# Designing a minibinder against a Burkholderiaceae phasin

The site on this Burkholderiaceae phasin posed a problem of mixed chemistry. Leucine, methionine and aromatic side chains lay along its helices among polar and charged groups, so a binder had to cover a long, greasy surface while accommodating neighbours that are costly to strip of water.

Target sequence: MTTNDEMLLRSMTALVSAHSKAISRFGANVVVMTKFLEAVLPQLSGAQIERTVQAFRAQIGEAMAVADADAGVLPGEYRATLIEQSNVLLNRLGGNAPPASTSSH

Starting binder, a helical design of 92 residues: SKYKKLFLEQLEKLPAPIKAMKLAVADMGDDENKKIAEETVKEVAKRKDILKSLVSSSVSDKTAKKALKQLAKSPIGPIVLKDPRVKKLLKE

Predicted complex (target, then binder):
Amino acid sequence: MTTNDEMLLRSMTALVSAHSKAISRFGANVVVMTKFLEAVLPQLSGAQIERTVQAFRAQIGEAMAVADADAGVLPGEYRATLIEQSNVLLNRLGGNAPPASTSSH
Amino acid sequence: SKYKKLFLEQLEKLPAPIKAMKLAVADMGDDENKKIAEETVKEVAKRKDILKSLVSSSVSDKTAKKALKQLAKSPIGPIVLKDPRVKKLLKE
Repeated sequence: MTTNDEMLLRSMTALVSAHSKAISRFGANVVVMTKFLEAVLPQLSGAQIERTVQAFRAQIGEAMAVADADAGVLPGEYRATLIEQSNVLLNRLGGNAPPASTSSH
Repeated sequence: SKYKKLFLEQLEKLPAPIKAMKLAVADMGDDENKKIAEETVKEVAKRKDILKSLVSSSVSDKTAKKALKQLAKSPIGPIVLKDPRVKKLLKE
């Protein structure tokens, strides 16, 4: 094995490590945001959820416009994932409304 | 040259996920995370350029094959495993 072969394998390992660290960091940020959202949603009234949905749709619309402006640089999966995951969250906002009343049993 | 060419083709796929992370972080408005994402994109691009240079100049096709197998088995292997030629390589 030559010195250049060793450099290639070490450089590839460093590249893989850099990607893995970035993916882990981004994934952890997503988990933190998801857990915070899960804690907040049950505390919102129906009216607060309704306003939140309206604001969220507007903000996702803005993110989609930015993604469209950068379409030549971004993989198509970015835009598709943005749509898919925003719809998942919109469904949870409708499904996480507080119950109107609770019984002791 | 077969595995050198295949390795270089797969290497071009790697920056795209990091670029998407940069855009998502920039849209969040958190300056610290934005800075970290930008630095990460630059680091990945730099290391990719080093690898391209090494593969083009003096690395054997046998070493390129070994490196591609390691990449395919790594945590980011799914990016390259979409290519059937890479999947076939793991069966060897």

All structures and binding outcomes here were computed, and none was measured. Each variant was made from the best design so far, called the template, and compared with it.

## T40F and A67M

For the T40F and A67M variant, the interface was predicted to bind worse. In the template, binder T40 in helix 2 had only grazed target A22, while binder A67 in helix 3 had lain lightly against target L8, L9 and M12. The larger side chains may have crowded the interface, but the variant could not be placed reliably, and neither substitution could be blamed alone.

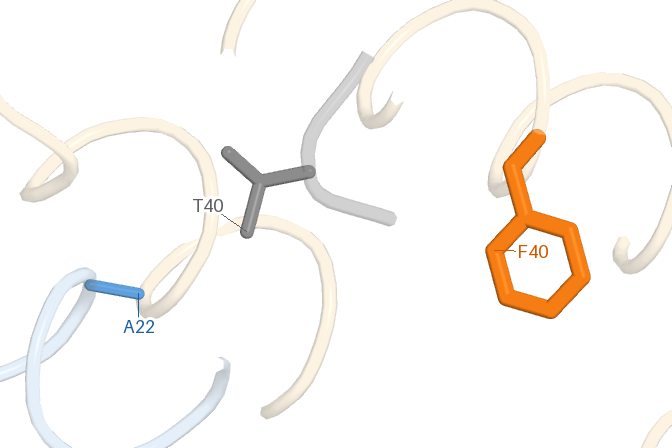
T40F near target A22, with the variant laid onto the template's pose, the old side chain in gray, the new one in orange and the target in blue. Here and below, any dashes link polar atoms that lie close in one sampled model; the discussion ignores those that don't recur across predictions.

## T40D

In the model, T40D rendered the binder far stickier toward the target. Where threonine had hardly reached target A22, aspartate packed against target A22 and R25 and formed a salt bridge with the arginine. Elsewhere, binder K19 gained a salt bridge to target D70, although binder L14 and I18 lost contacts with target H19. Placing an acid beside a basic patch probably drove the gain. This variant became the template.

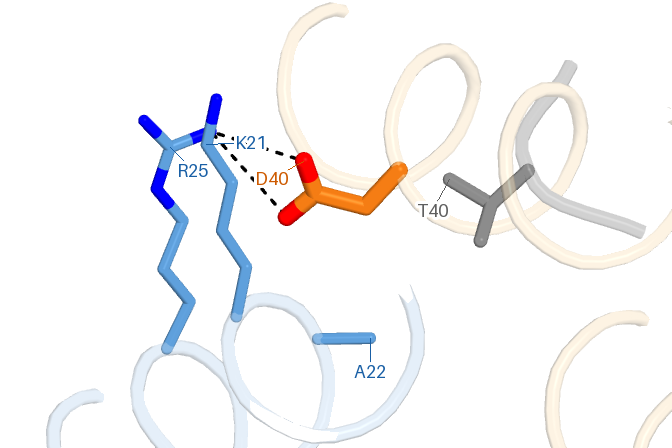
T40D beside target K21, A22 and R25.

## N33E

By the model's reckoning, the N33E variant was about as good a binder as the template, and it was not kept. Binder N33 in helix 2 had hydrogen-bonded to target N29, whereas glutamate found no lasting partner. Binder D40 gained a salt bridge to target K21 while losing its packing on target A22, so the changes may have cancelled out.

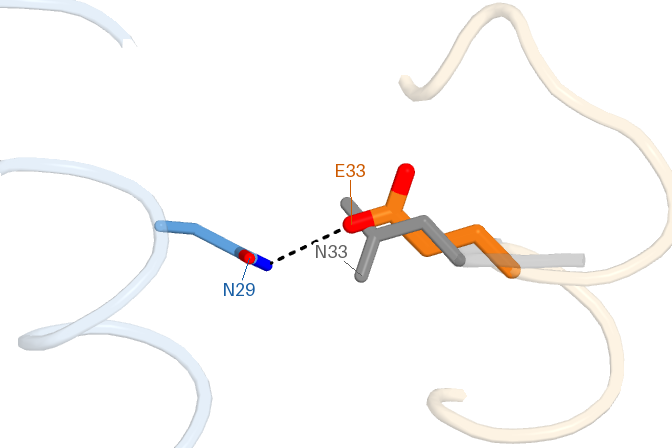
N33E beside target N29.

## M21F

Within the binder, M21F decreased the predicted affinity. This helix 1 methionine had rested on target F26, and phenylalanine reached both target F26 and I23. However, binder K19 lost its salt bridge to target D70 and its contact with target L74. The rigid ring may have bought local packing at the cost of shifting the helix.

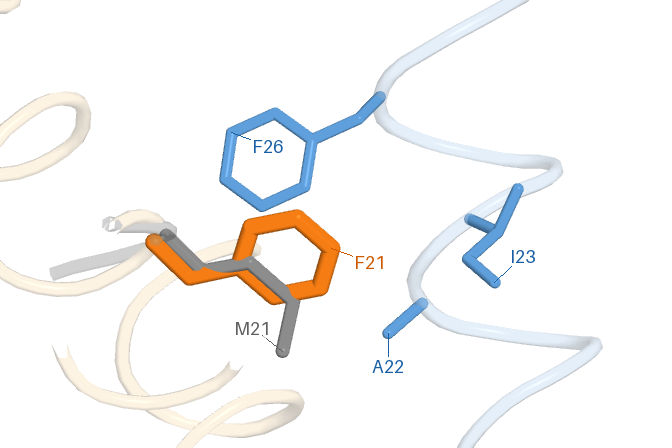
M21F beside target A22, I23 and F26.

## K19E

For this binder, K19E was predicted to hinder binding. The lysine in helix 1 had lain against target D70, V73 and L74, pairing its charge with the aspartate. Glutamate kept only the contact with target V73. Reversing the charge removed a salt bridge and probably put repulsion in its place.

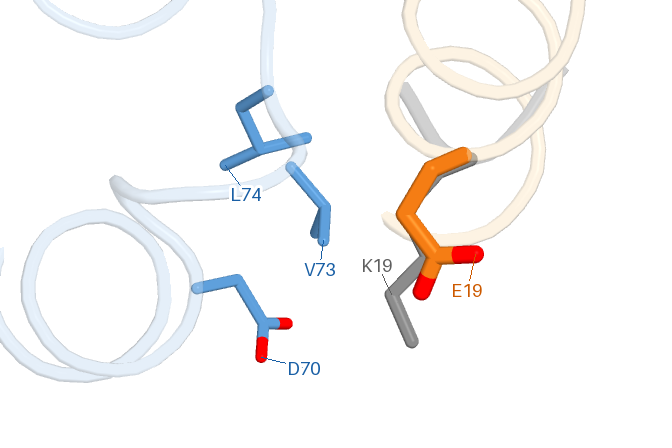
K19E beside target D70, V73 and L74.

## A20L and A24R

The A20L and A24R variant bound the target worse in the model. In helix 1, binder A20 had sat against target P75 and Y78, whereas leucine met target L74 and Y78. Binder A24 had skimmed target Y78, whereas arginine lay on target F26. Binder A16, K19 and L23 each lost packing, suggesting that added bulk unsettled this helix, though the substitutions were not tested separately.

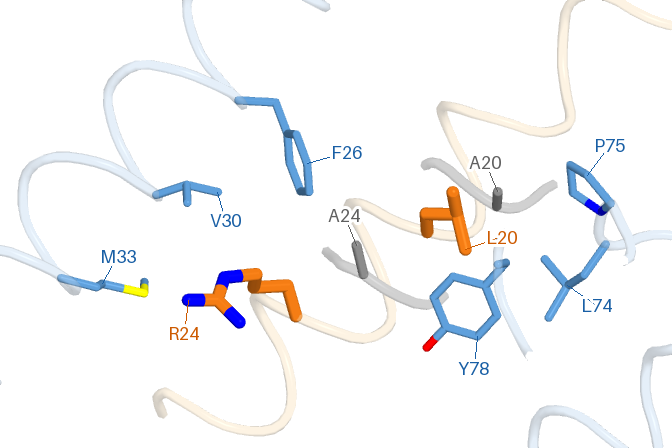
A20L and A24R among target F26, V30, M33, L74, P75 and Y78.

## A67V

For the A67V variant, the interface was predicted to bind much as before, and the template stayed. Binder A67 had packed against target L8. Valine also reached target M12, but binder Q70 lost its contact with that same methionine, apparently an even trade.

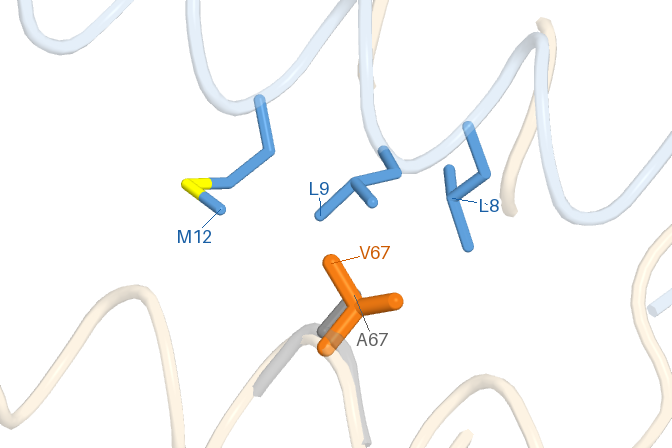
A67V beside target L8, L9 and M12.

## D40T and V59I

Together, D40T and V59I rendered the modelled binder far less sticky. Restoring threonine at binder position 40 kept the contact with target A22 but removed the salt bridge to target R25. The bridge from binder K19 to target D70 also went. Binder V59, in a loop, had touched target N4 and L8, while isoleucine touched only the leucine. Given the earlier T40D result, the reversion probably explained much of the loss, though V59I may have added to it.

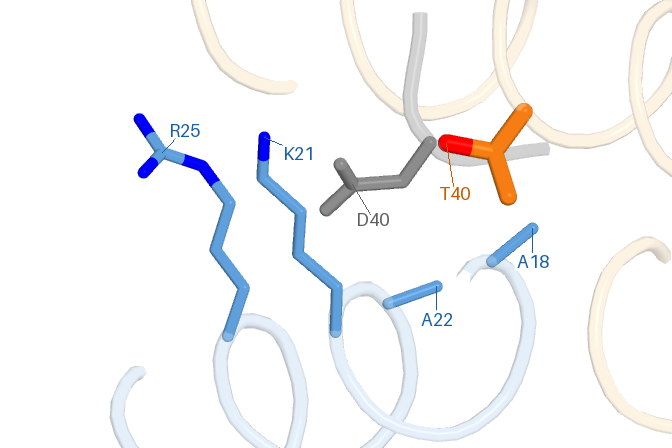
D40T beside target A18, K21, A22 and R25.

## L14Y and L51Y

By the model's reckoning, the L14Y and L51Y variant was a far weaker binder than the template. In helix 1, binder Y14 kept the leucine's contact with target L15 and added a hydrogen bond to target H19. In helix 2, binder L51 had nestled among target L8, S11, M12 and L15, and tyrosine lost the last of these. Binder A67, S74 and I76 also lost packing. Large rings with polar tips may have fitted poorly, but which mattered more was unresolved.

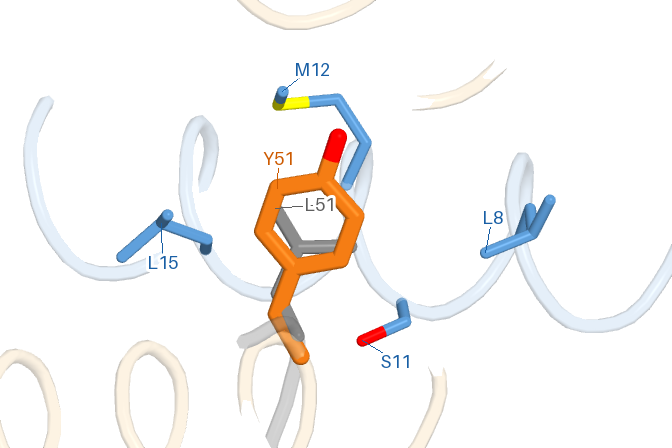
L51Y among target L8, S11, M12 and L15.

## N33I and V44S

Within the binder, N33I and V44S sharply decreased the computed affinity. Binder N33 had hydrogen-bonded to target N29, and binder V44, further along helix 2, had covered target A18 and H19. An isoleucine side chain cannot make that bond, and serine offers less nonpolar surface than valine. Either could have mattered, but no dependable bound structure emerged.

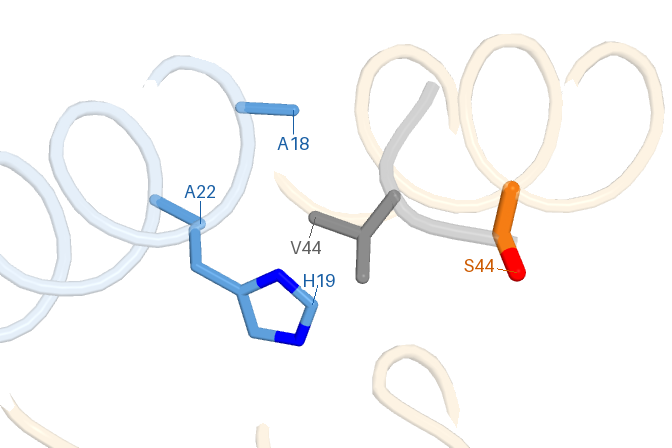
V44S near target A18, H19 and A22, with the variant laid onto the template's pose.

## F7D

For this binder, F7D was predicted to hinder binding severely. Binder F7 in helix 1 had only brushed target M12, too slight a contact to explain the result, and the variant's placement was uncertain. One possibility is that the ring supported the binder's own hydrophobic core, where a charge would be costly.

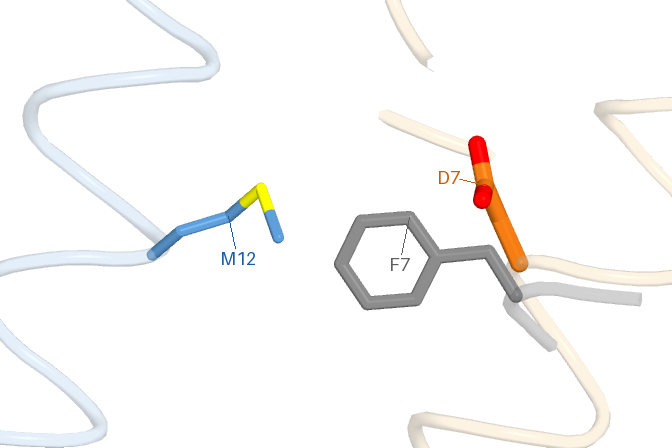
F7D near target M12.

## E43A

The E43A variant was computed to bind the target worse. Glutamate and alanine at this helix 2 position both scarcely met target A18, so direct contacts did not explain the decline. The effect may have been indirect: binder L14 and I18 regained contacts with target H19, while binder K19 lost its salt bridge to target D70.

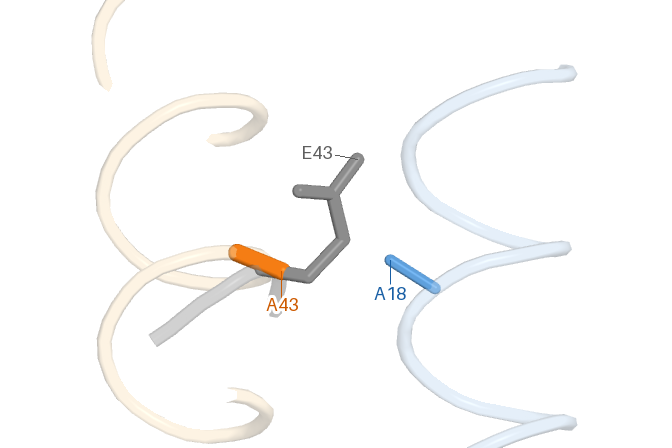
E43A near target A18.

## S58N and I76F

For the S58N and I76F variant, the interface was predicted to bind better, and both loop substitutions entered the template. Binder position 58 kept its backbone hydrogen bond to target N4. Binder I76 had covered target V16 and H19, whereas phenylalanine covered target L15 and H19, and binder T63 gained packing on target L8. An aromatic ring may suit that leucine and histidine surface, but neither substitution was tested alone.

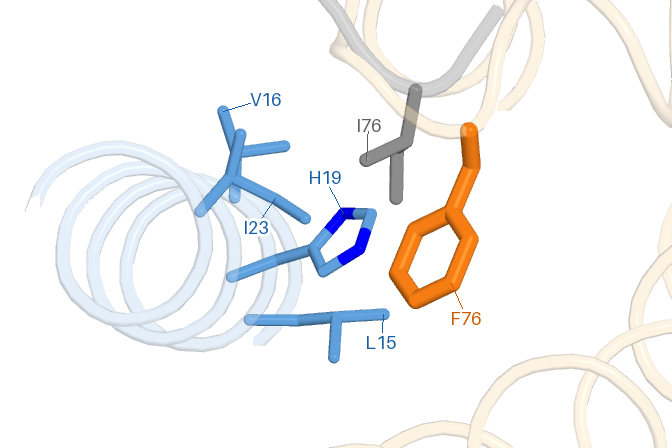
I76F beside target L15, V16, H19 and I23.

## A20H and S57T

In the prediction, A20H and S57T rendered the binder far less sticky. Histidine kept the alanine's contacts with target P75 and Y78, but binder A16 lost its packing and binder K19 its salt bridge. At binder loop position 57, threonine gave up the serine's faint contact with target N4. Crowding at binder position 20 would fit this result and the A20L variant, although each carried a second substitution.

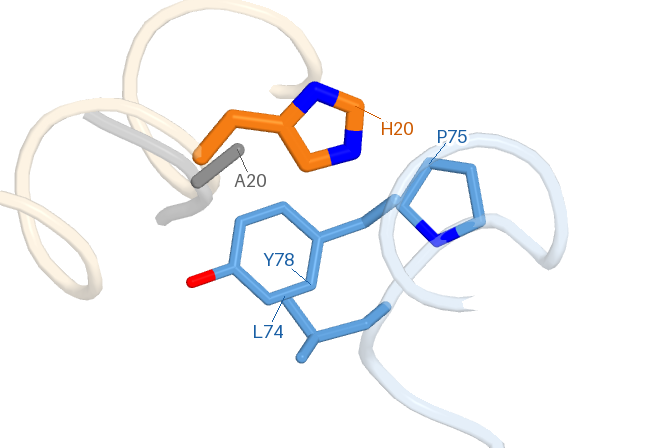
A20H beside target L74, P75 and Y78.

## V59M

By the model's reckoning, the V59M variant was a far weaker binder than the template. Like isoleucine before it, methionine kept the valine's contact with target L8 but lost target N4. The distant bridge between binder K19 and target D70 also broke, suggesting that a longer side chain here altered how the whole binder sat.

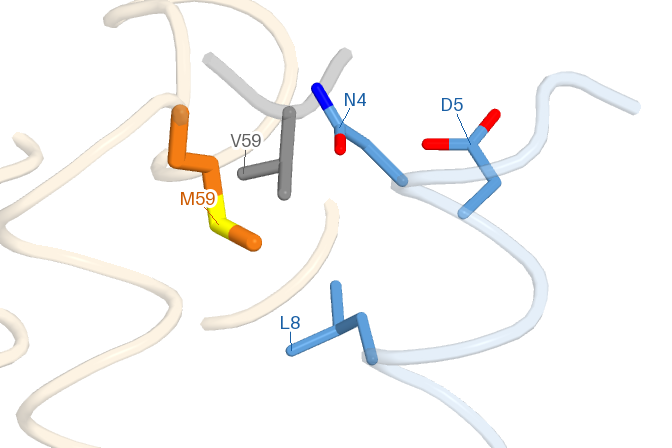
V59M beside target N4, D5 and L8.

## K66L

Within the binder, K66L greatly decreased the predicted affinity. The helix 3 lysine had lain against target L9, whereas leucine merely grazed target D5. Binder S60 lost its backbone hydrogen bond to target D5, binder V59 left target N4, and binder K19 lost its salt bridge. Lysine's long hydrocarbon stem may have supplied reach that leucine lacked, and its charge may have suited the nearby acid.

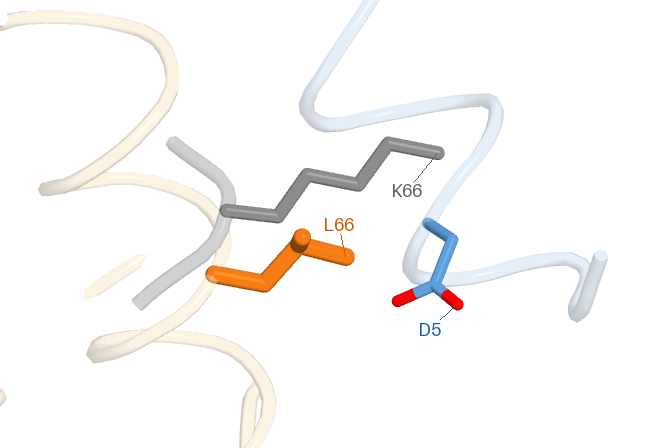
K66L near target D5, with the old binder laid onto the new pose.

## I36A

For this binder, I36A was roughly neutral for predicted binding and was not carried forward. Alanine at this helix 2 position still packed against target R25, as isoleucine had, so the extra bulk seemed dispensable. Binder N33 gained a hydrogen bond to that arginine, while binder N58, V59 and S60 lost contacts.

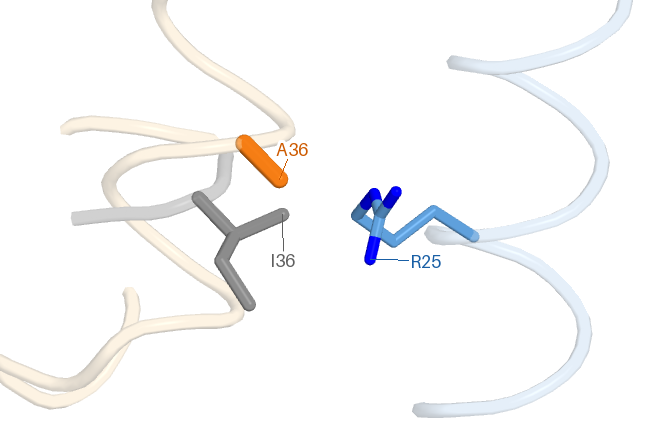
I36A beside target R25.

## P75S

The P75S variant was predicted to bind the target better and became the template. The binder's loop proline had rested against target S20, whereas serine hydrogen-bonded to target H19. Binder D40 shifted toward target K21 and lost its bridge to target R25, which gained a hydrogen bond with binder N33. The new polar contact, perhaps helped by a more flexible loop, plausibly accounted for the improvement.

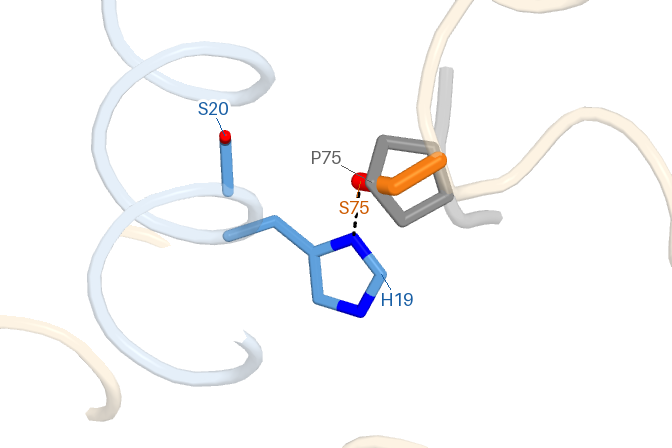
Binder P75S beside target H19 and S20.

## T40D, S58N, P75S and I76F together

The best design overall carried these four substitutions. It was predicted to bind far better than the start, and its interface was modelled with confidence.

Final sequence: SKYKKLFLEQLEKLPAPIKAMKLAVADMGDDENKKIAEEDVKEVAKRKDILKSLVSSNVSDKTAKKALKQLAKSSFGPIVLKDPRVKKLLKE

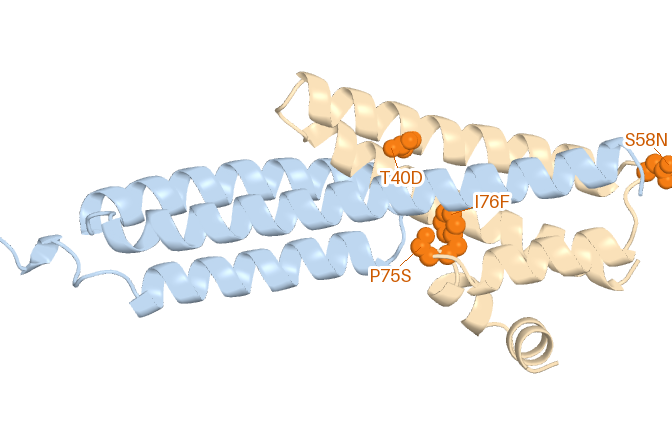
The whole final complex, with the target in pale blue, the binder in pale orange and the side chains that differ from the start as orange spheres.

## What this target wanted from a binder

The predictions favored nonpolar cover for target L8, M12 and L15, supplied by binder L51, L54, A67, L71 and F76. Binder M21, A24, V25 and M28 covered target F26, while binder A20 and L23 met target Y78.

Around that surface they favored matched polar groups: an acid at binder position 40 facing target K21 and R25, a lysine at binder position 19 facing target D70, and a small hydrogen-bonding residue at binder position 75 facing target H19. Loss of the lysine's salt bridge accompanied many of the poorer variants, even those altered far away.

The predictions argued against reversing the charge at binder position 19, putting an acid in place of binder F7, enlarging binder M21 or V59, and swapping binder E43 or K66 for a nonpolar residue. Paired substitutions cast less certain doubt on bulk at binder positions 14, 20, 24 and 51 and on serine at 44. Binder N33E, I36A and A67V were tolerated but brought no predicted gain.